# A nanobody against a bacterial HicA-family toxin

## The starting design

The starting design was a 125-residue nanobody (VHH) directed at a bacterial addiction module toxin of the HicA family. All structures and binding outcomes here were computed, and none came from an experiment.

Target sequence: MKMISGKALCKILERNGWKLKRITGSHHIYTKEGVDAILCVPVYSNRDLPKGTLKSIMKDAELTEKDLEQ

Starting design: DVQLVESGGGLVQPGGSLRLSCAASGRTVSDYTTGWFRQAPGKEREFVVAILRNGIALDAVSLEGRFTISRDNAKNTVYLQINSLRPEDTAVYYCASVDDGGGGSVRVYRGEYYWGQGTLVTVSS

Predicted structure:
């Protein structure tokens, strides 16, 4: 699985219909209409997300490794 | 075994405040996502607020910031402060705990939560 930054993940989420609701410190909070999850994406410059955090967000956002490409 | 015991519910007047407590055992509250849900009579259980293991609070935007979560690691307890109480806040409030493997999200209605028994908050004029 390709590792990506929180910043990159935010762009992918927005491309997939997630809306930025607010930013709390270094954490970007996303919701999507009709989806029962609230996502908290840590954004620290271009630092890659911890693997566990990335996998957890992908599961709740219903993203696949294919969605991370481009 | 995981046990969550809520307390602090009761009858209050509109405009009042309450602080609910959720005493946890079998899990260390700083290692899990802990949150509060509520269920009014005849309605589905709804998300109120959660505190992730990293300390970030996630709340339901529709509640206008009247609900504040905090965590006391020494007492292994999570609190919900409810301010400016309204009659529509009348509900059974449930503490819930989930291991989400990294704390990057909260599933509002379909999470694999351990649930407390609930504490009733009644707001009447």
């Amino acid at each position: 699985m390709k590792m990506i930054s929180g910043k990159a993940l935010c762009k992918i989420l927005e491309r997939n219909g997630w809306k930025l609701k607010r930013i709390t410190g270094s954490h970007h909070i996303y919701t999507k209409e009709g989806v029962d999850a609230i996502l908290c994406v840590p954004v620290y410059s271009n630092r890659d997300l911890p693997k566990g955090t990335l996998k957890s967000i992908m599961k709740d956002a219903e993203l696949t490794e294919k969605d991370l490409e481009q | 075994d995981v046990q969550l015991v809520e307390s602090g519910g009761g009858l209050v007047q509109p405009g009042g405040s309450l602080r609910l407590s959720c005493a946890a055992s079998g899990r260390t509250v700083s290692d899990y996502t802990t949150g509060w849900f509520r269920q009014a009579p005849g309605k589905e259980r709804e998300f109120v607020v959660a505190i992730l293991r990293n300390g970030i609070a996630l709340d339901a935007v529709s509640l206008e910031g009247r609900f504040t979560i905090s965590r006391d690691n020494a007492k292994n307890t999570v609190y919900l402060q409810i301010n400016s109480l309204r009659p529509e806040d009348t509900a059974v409030y449930y503490c819930a705990s989930v291991d989400d493997g990294g704390g990057g999200s909260v599933r509002v209605y379909r999470g694999e939560y351990y649930w407390g028994q609930g504490t009733l908050v009644t707001v009447s004029s």

Numbering runs sequentially along each chain, not by an antibody scheme.

The binder's CDR3 lay along the target like an extra strand, with Gly104, Val106 and Val108 pairing backbone to backbone with target Cys40, Ile38 and Asp36, respectively. Binder Ser105 and Arg107 reached Asp60 on a target helix. From CDR2, Leu52, Ile56 and Leu58 covered a patch formed by target His27, Ile29, Ile38 and Cys40, while Asp59 made a salt bridge to target Arg22. Framework Phe47 also rested on target Ile38.

Each step applied one or more swaps to the running best, initially this design, and was compared with it.

## CDR3 beside the helix and the Asp36 loop

Step 1 set p.Gly102Ser against the running best, and predicted binding came out a tie. Binder Gly102 had only grazed target Thr53. Serine packed against target Gly52 and Thr53 and hydrogen-bonded to the Gly52 backbone, but these contacts brought no clear benefit and the swap was not kept.

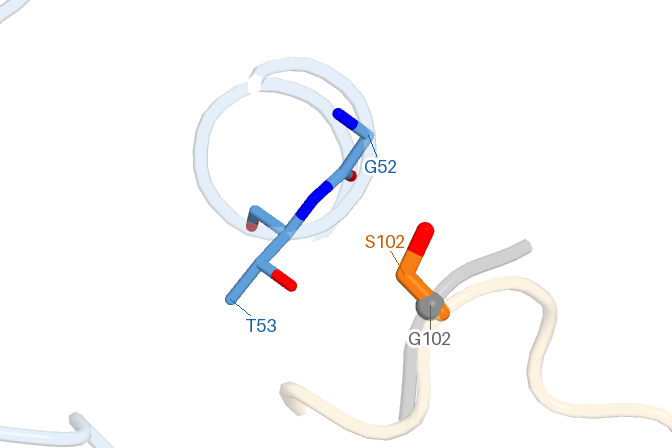
The p.Gly102Ser swap near target Gly52 and Thr53, with the old side chain in gray, the new one in orange and target residues in blue. Only one of the repeated predictions is pictured each time, with dashes for its possible hydrogen bonds; the discussion ignores those that don't recur across predictions.

In step 2, p.Val108Glu was classed as reducing predicted affinity. Binder Val108 had paired with the backbone of target Asp36 and packed against Asp36 and Ile38, whereas the variant could not be placed with confidence. A carboxylate probably sits poorly between an acidic residue and a hydrophobic one. Valine stayed.

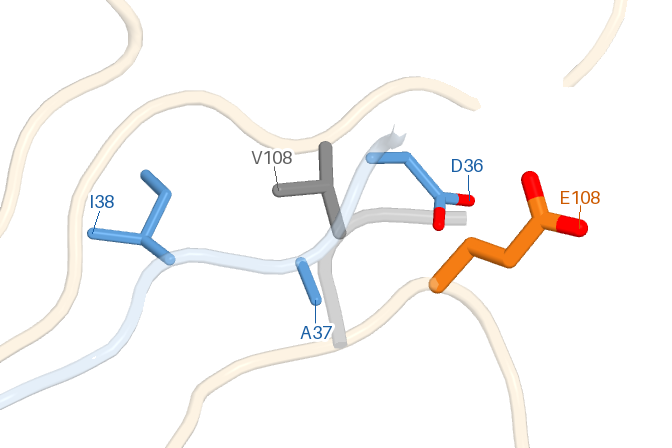
The p.Val108Glu swap with target Asp36, Ala37 and Ile38.

With p.Gly101Pro in step 3, modelled binding appeared unaffected. Neither residue at this CDR3 position touched the target consistently, although neighbouring binder Asp100 gained a hydrogen bond to target Ser56. The loop seemed to tolerate a stiffer residue here without profiting from it, and glycine was retained.

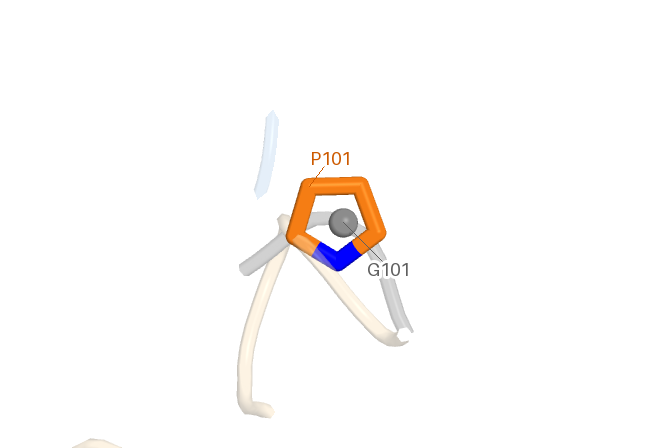
The p.Gly101Pro swap, with no target residue close enough to be drawn.

## The hydrophobic patch and the paired backbone

What p.Leu58Gly did to predicted binding in step 4 was reduce it. Leu58 in the binder's CDR2 had packed against target Ile29, Ile38 and Cys40, and the glycine variant had no reliable pose. Removing the side chain presumably left this hydrophobic patch uncovered, so leucine remained.

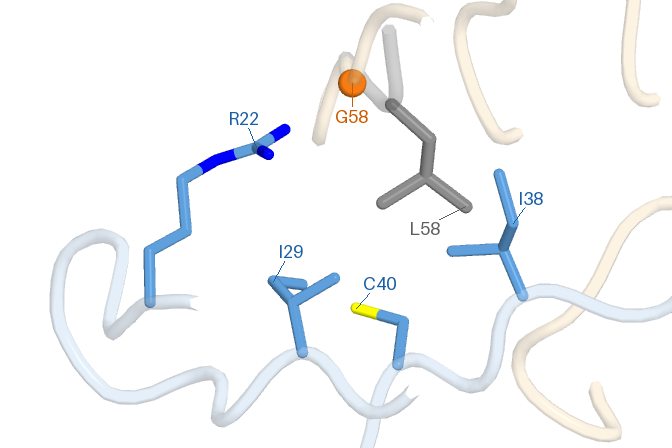
The p.Leu58Gly variant laid onto the earlier pose, with target Arg22, Ile29, Ile38 and Cys40.

In step 5, p.Ser105Trp and p.Tyr109His together weakened the modelled association. Binder Ser105 had packed on target Leu39 and Asp60 and hydrogen-bonded to Asp60, while Tyr109 had leaned on target Asp36. The variant's placement was uncertain. Tryptophan may have been too bulky for the serine's niche, but the effects of the swaps could not be separated. Neither was kept.

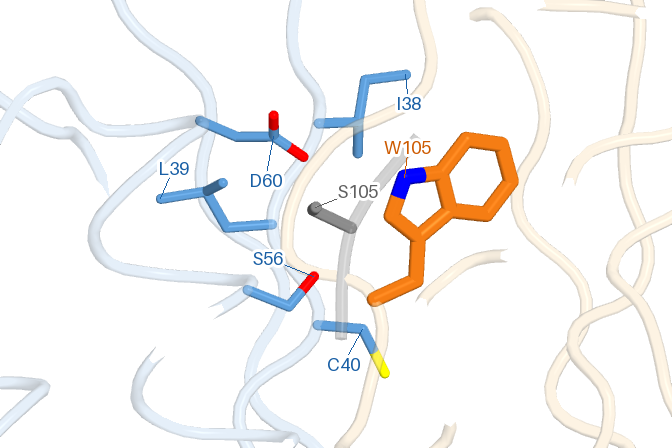
The p.Ser105Trp swap laid onto the earlier pose, with target Ile38, Leu39, Cys40, Ser56 and Asp60.

Step 6 combined p.Gly104Ile with p.Val106Lys, which impaired predicted binding. These binder positions had paired with the backbones of target Cys40 and Ile38, and no dependable pose emerged once both changed. Lysine may have brought an unwelcome charge beside Ile38, or branched isoleucine may have fitted poorly. Both were dropped.

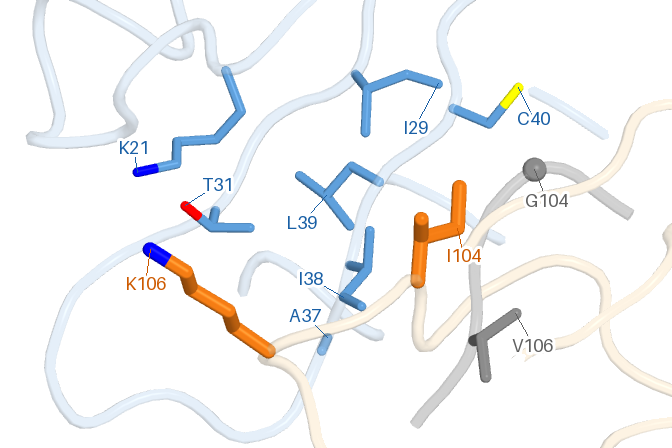
The p.Gly104Ile and p.Val106Lys swaps laid onto the earlier pose, with target residues including Ile29, Ile38, Leu39 and Cys40.

Step 7 compared p.Val108Pro with the running best, and the predicted advantage went to the variant by a wide margin. Proline has no amide hydrogen to donate, and valine's backbone bond to target Asp36 disappeared, but packing on target Asp36 and Ile38 persisted. Binder Val106 gained packing on target Ile38, while binder Asn54 lost its hydrogen bond to target His27. Proline may have fixed the loop in a suitable shape while staying nonpolar, unlike the earlier glutamate. This variant became the running best.

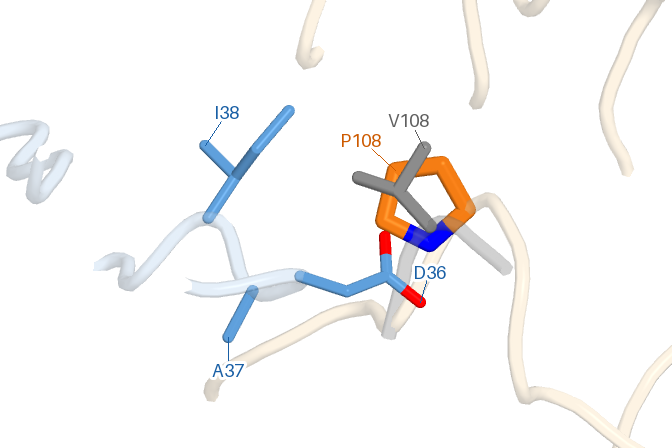
The p.Val108Pro swap with target Asp36, Ala37 and Ile38.

## Along the length of CDR3

In step 8, p.Gly103Glu fell in the affinity-reducing class by prediction. Binder Gly103 had brushed target Ser56. Glutamate formed a hydrogen bond to target Thr53, but binder Leu52 lost its packing on target Cys40. In this background the new bond may not have repaid the disturbance elsewhere, and the swap was set aside.

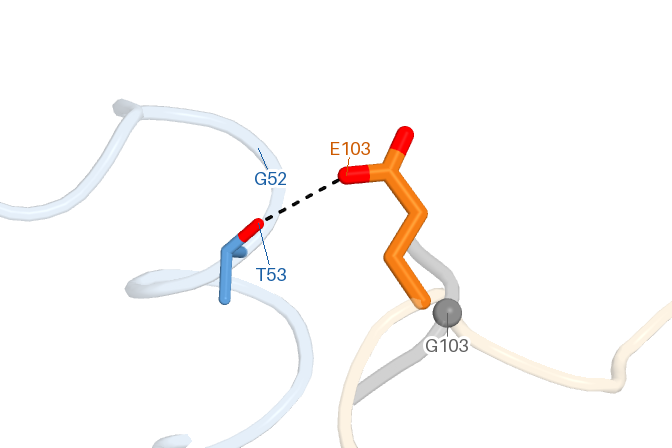
The p.Gly103Glu swap with target Gly52 and Thr53.

In the presence of p.Arg107Tyr, step 9, computed binding appeared greatly diminished. Binder Arg107 had packed against target Asp36 and Asp60 and formed a salt bridge with Asp60. The tyrosine variant did not settle convincingly on the target, probably because a neutral ring could not replace a flexible positive side chain between these acids. Arginine stayed.

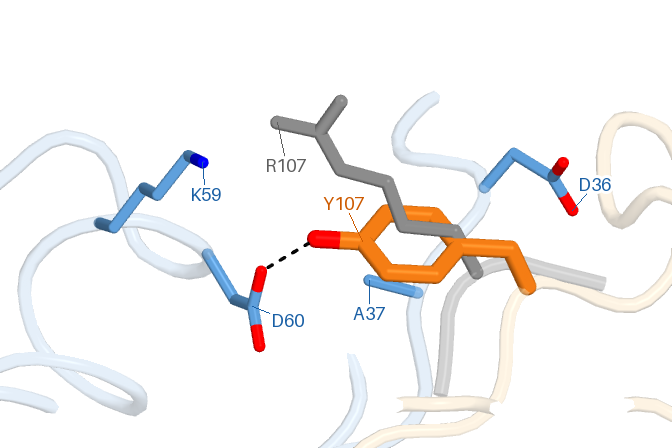
The p.Arg107Tyr swap with target Asp36, Ala37, Lys59 and Asp60.

The effect of p.Gly111Tyr in step 10 was to lower predicted binding. Neither residue made lasting contact with the target. However, adjacent binder Arg110 lost the packing and backbone hydrogen bond it had been making with target Asp36, while framework Val61 gained packing on target Thr31. Glycine may have permitted a turn that positioned Arg110, and it was retained.

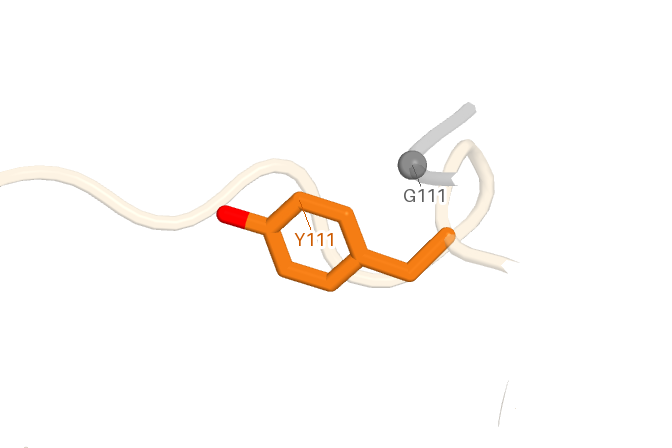
The p.Gly111Tyr swap, with no target residue near enough to be shown.

Relative to the running best, p.Tyr109Phe in step 11 sharply weakened the predicted association. Binder Tyr109 had packed on target Asp36 and made a backbone hydrogen bond to it, and the variant's pose was unreliable. Those contacts do not explain so large a loss, since phenylalanine lacks only the hydroxyl. Tyrosine was kept.

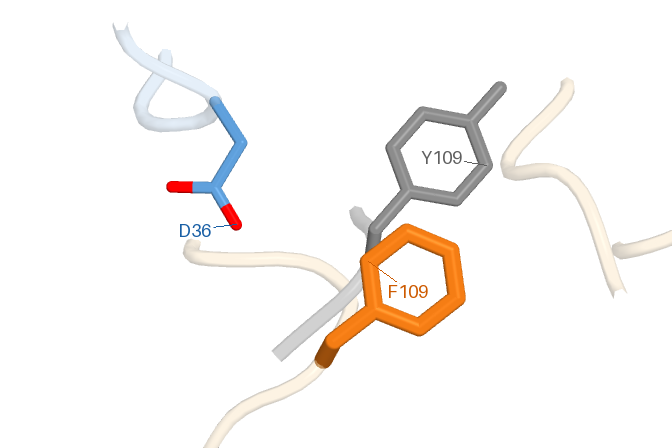
The p.Tyr109Phe swap with target Asp36.

Step 12 introduced p.Gly104Trp, which greatly improved modelled binding. Binder Gly104 had offered only backbone pairing with target Cys40. Tryptophan preserved that pairing, packed against target Cys40, Pro42, Thr53 and Ile57, and hydrogen-bonded to Thr53. The indole apparently filled a mostly nonpolar hollow between strand and helix. The position therefore had room for a large side chain, although the separate effect of isoleucine in step 6 remained unknown. This variant became the running best.

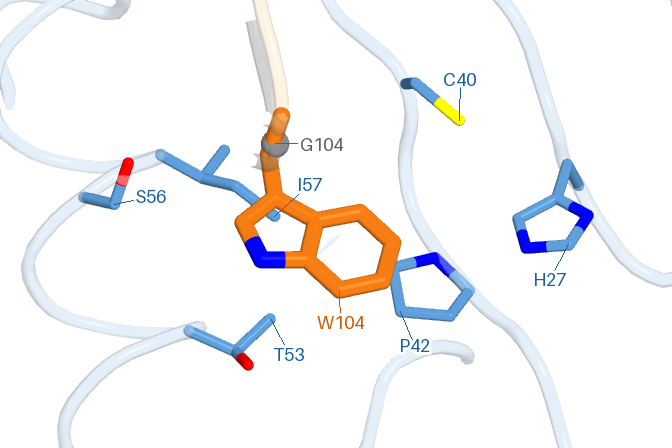
The p.Gly104Trp swap with target His27, Cys40, Pro42, Thr53, Ser56 and Ile57.

Step 13 put p.Gly103Glu plus p.Tyr113Trp against the running best, with the predicted advantage going to the variant. Binder Glu103 only skimmed target Ser56, as glycine had, and position 113 made no stable target contact before or after. The contacts thus offered no explanation. Glutamate alone had been unfavorable in step 8, but that was before Trp104 arrived, so neither swap could be given the credit. Both were carried forward.

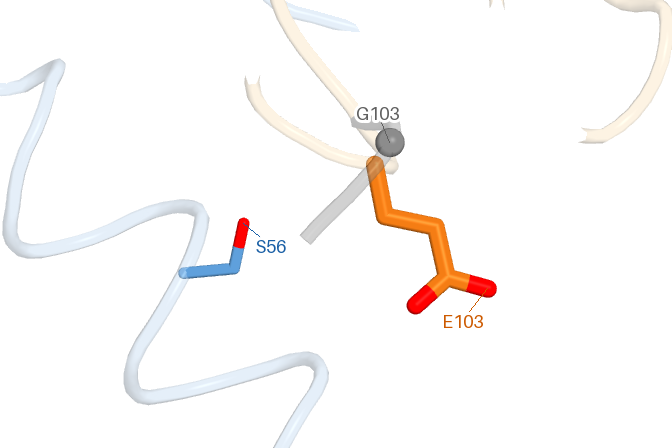
The p.Gly103Glu swap with target Ser56.

## The salt bridges and CDR2

In step 14, p.Asp59Ser with p.Arg107Asp was classed as strongly reducing predicted affinity. Binder Asp59 had formed a salt bridge with target Arg22. Binder Arg107 had formed one with target Asp60 and packed on target Asp36, Ala37 and Asp60. The variant, which could not be positioned reliably, removed both charge pairs and plausibly set an acid against acids. The share due to each swap was unknown, and neither was kept.

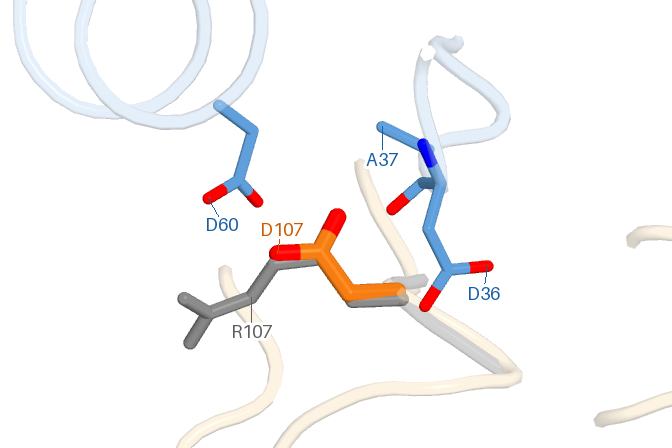
The p.Arg107Asp swap laid onto the earlier pose, with target Asp36, Ala37 and Asp60.

With p.Gly102Ile and p.Arg107Leu in step 15, modelled binding appeared much diminished. Binder Ile102 made only glancing contact with target Asp60, like the glycine before it. Leu107 still packed on target Ala37 and Asp60 but lost the salt bridge and the contact with Asp36. The pose shifted, and binder Trp104 lost its hydrogen bond to target Thr53. This fitted a need for positive charge at 107, though Ile102 may have contributed. The pair was dropped.

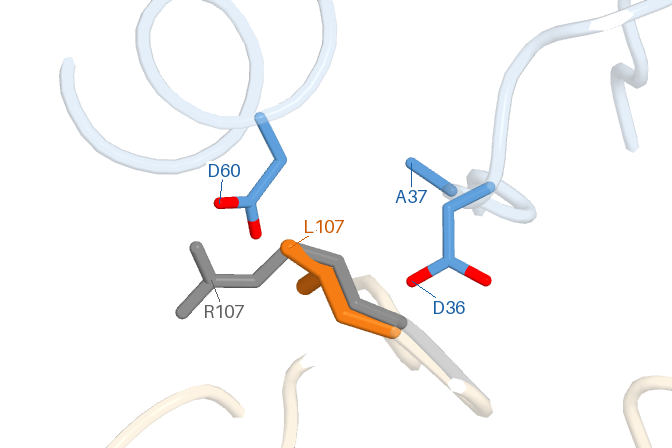
The p.Arg107Leu swap with target Asp36, Ala37 and Asp60.

What p.Leu58Trp did in step 16 was reduce predicted binding substantially. Both leucine and tryptophan at this CDR2 position packed on target Ile29 and Ile38, so the contacts alone did not account for the drop. Together with the glycine result, it suggested a site suited to a medium-sized hydrophobic side chain. Leucine stayed.

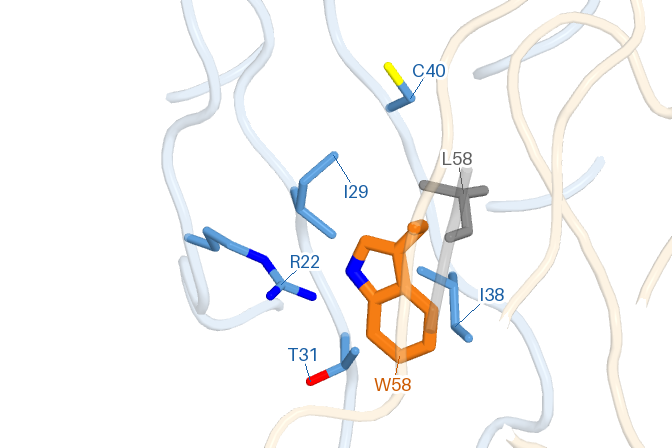
The p.Leu58Trp swap with target Arg22, Ile29, Thr31, Ile38 and Cys40.

In step 17, p.Ile56Arg markedly weakened the computed association. Ile56 in the binder's CDR2 had packed on target His27 and Cys40. Arginine packed on His27 and hydrogen-bonded to it but no longer reached Cys40. Binder Leu58 picked up contact with that cysteine, while binder Arg107 lost packing on target Asp60. The new polar bond was probably a poor trade for compact nonpolar cover, and isoleucine remained.

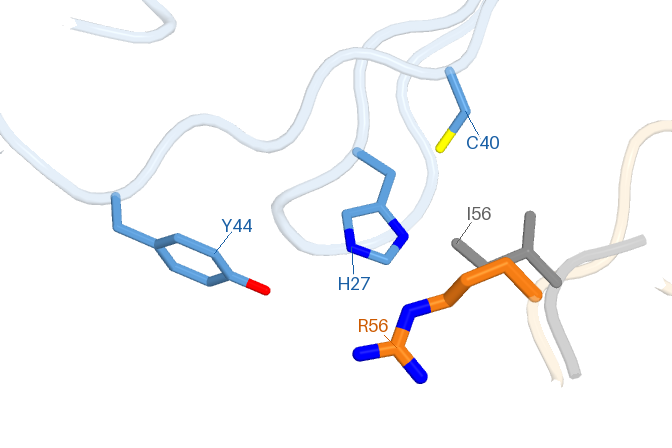
The p.Ile56Arg swap with target His27, Cys40 and Tyr44.

## The complete interface

The overall best was the step 13 design, carrying p.Gly103Glu, p.Gly104Trp, p.Val108Pro and p.Tyr113Trp. It was predicted to bind far better than the starting design, and its interface was modelled with confidence.

Final design: DVQLVESGGGLVQPGGSLRLSCAASGRTVSDYTTGWFRQAPGKEREFVVAILRNGIALDAVSLEGRFTISRDNAKNTVYLQINSLRPEDTAVYYCASVDDGGEWSVRPYRGEWYWGQGTLVTVSS

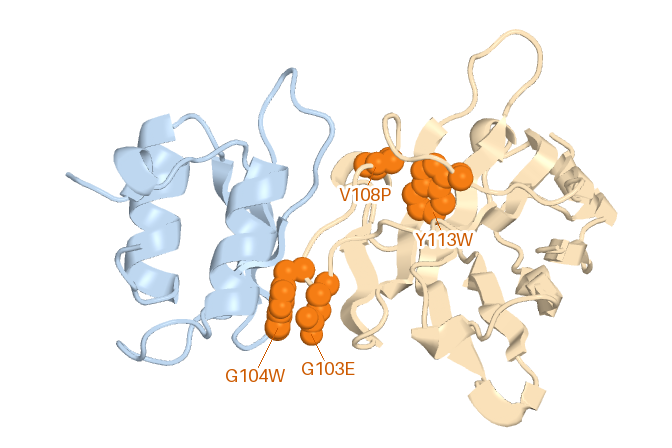
The whole final complex, with the target in pale blue, the binder in pale orange and the side chains that differ from the start as orange spheres.

## What this target wants from a binder

The predictions favored a CDR3 that paired its backbone with target Cys40 and Ile38 through binder positions 104 and 106. The largest gains came from tryptophan at binder 104, against target Pro42, Thr53 and Ile57, and proline at 108, beside target Asp36. Around the target's acidic residues, they favored keeping binder Arg107 on Asp60, Tyr109 on Asp36, and Gly111 next to Arg110, which reached Asp36 and Glu62 in the final complex.

In CDR2, they favored the medium-sized aliphatic side chains of Ile56 and Leu58 over target His27, Ile29, Ile38 and Cys40. Binder Ser105, Val106 and Asp59 also held their contacts, but were changed only in pairs, so their individual importance was less certain.

The predictions argued against charge at binder 56 or 108, losing the positive charge at 107, removing the hydroxyl at 109, and making 58 much smaller or larger. An added hydrogen bond was not enough by itself to improve predicted binding. The models favored filling nonpolar space while preserving the existing packing and salt bridges.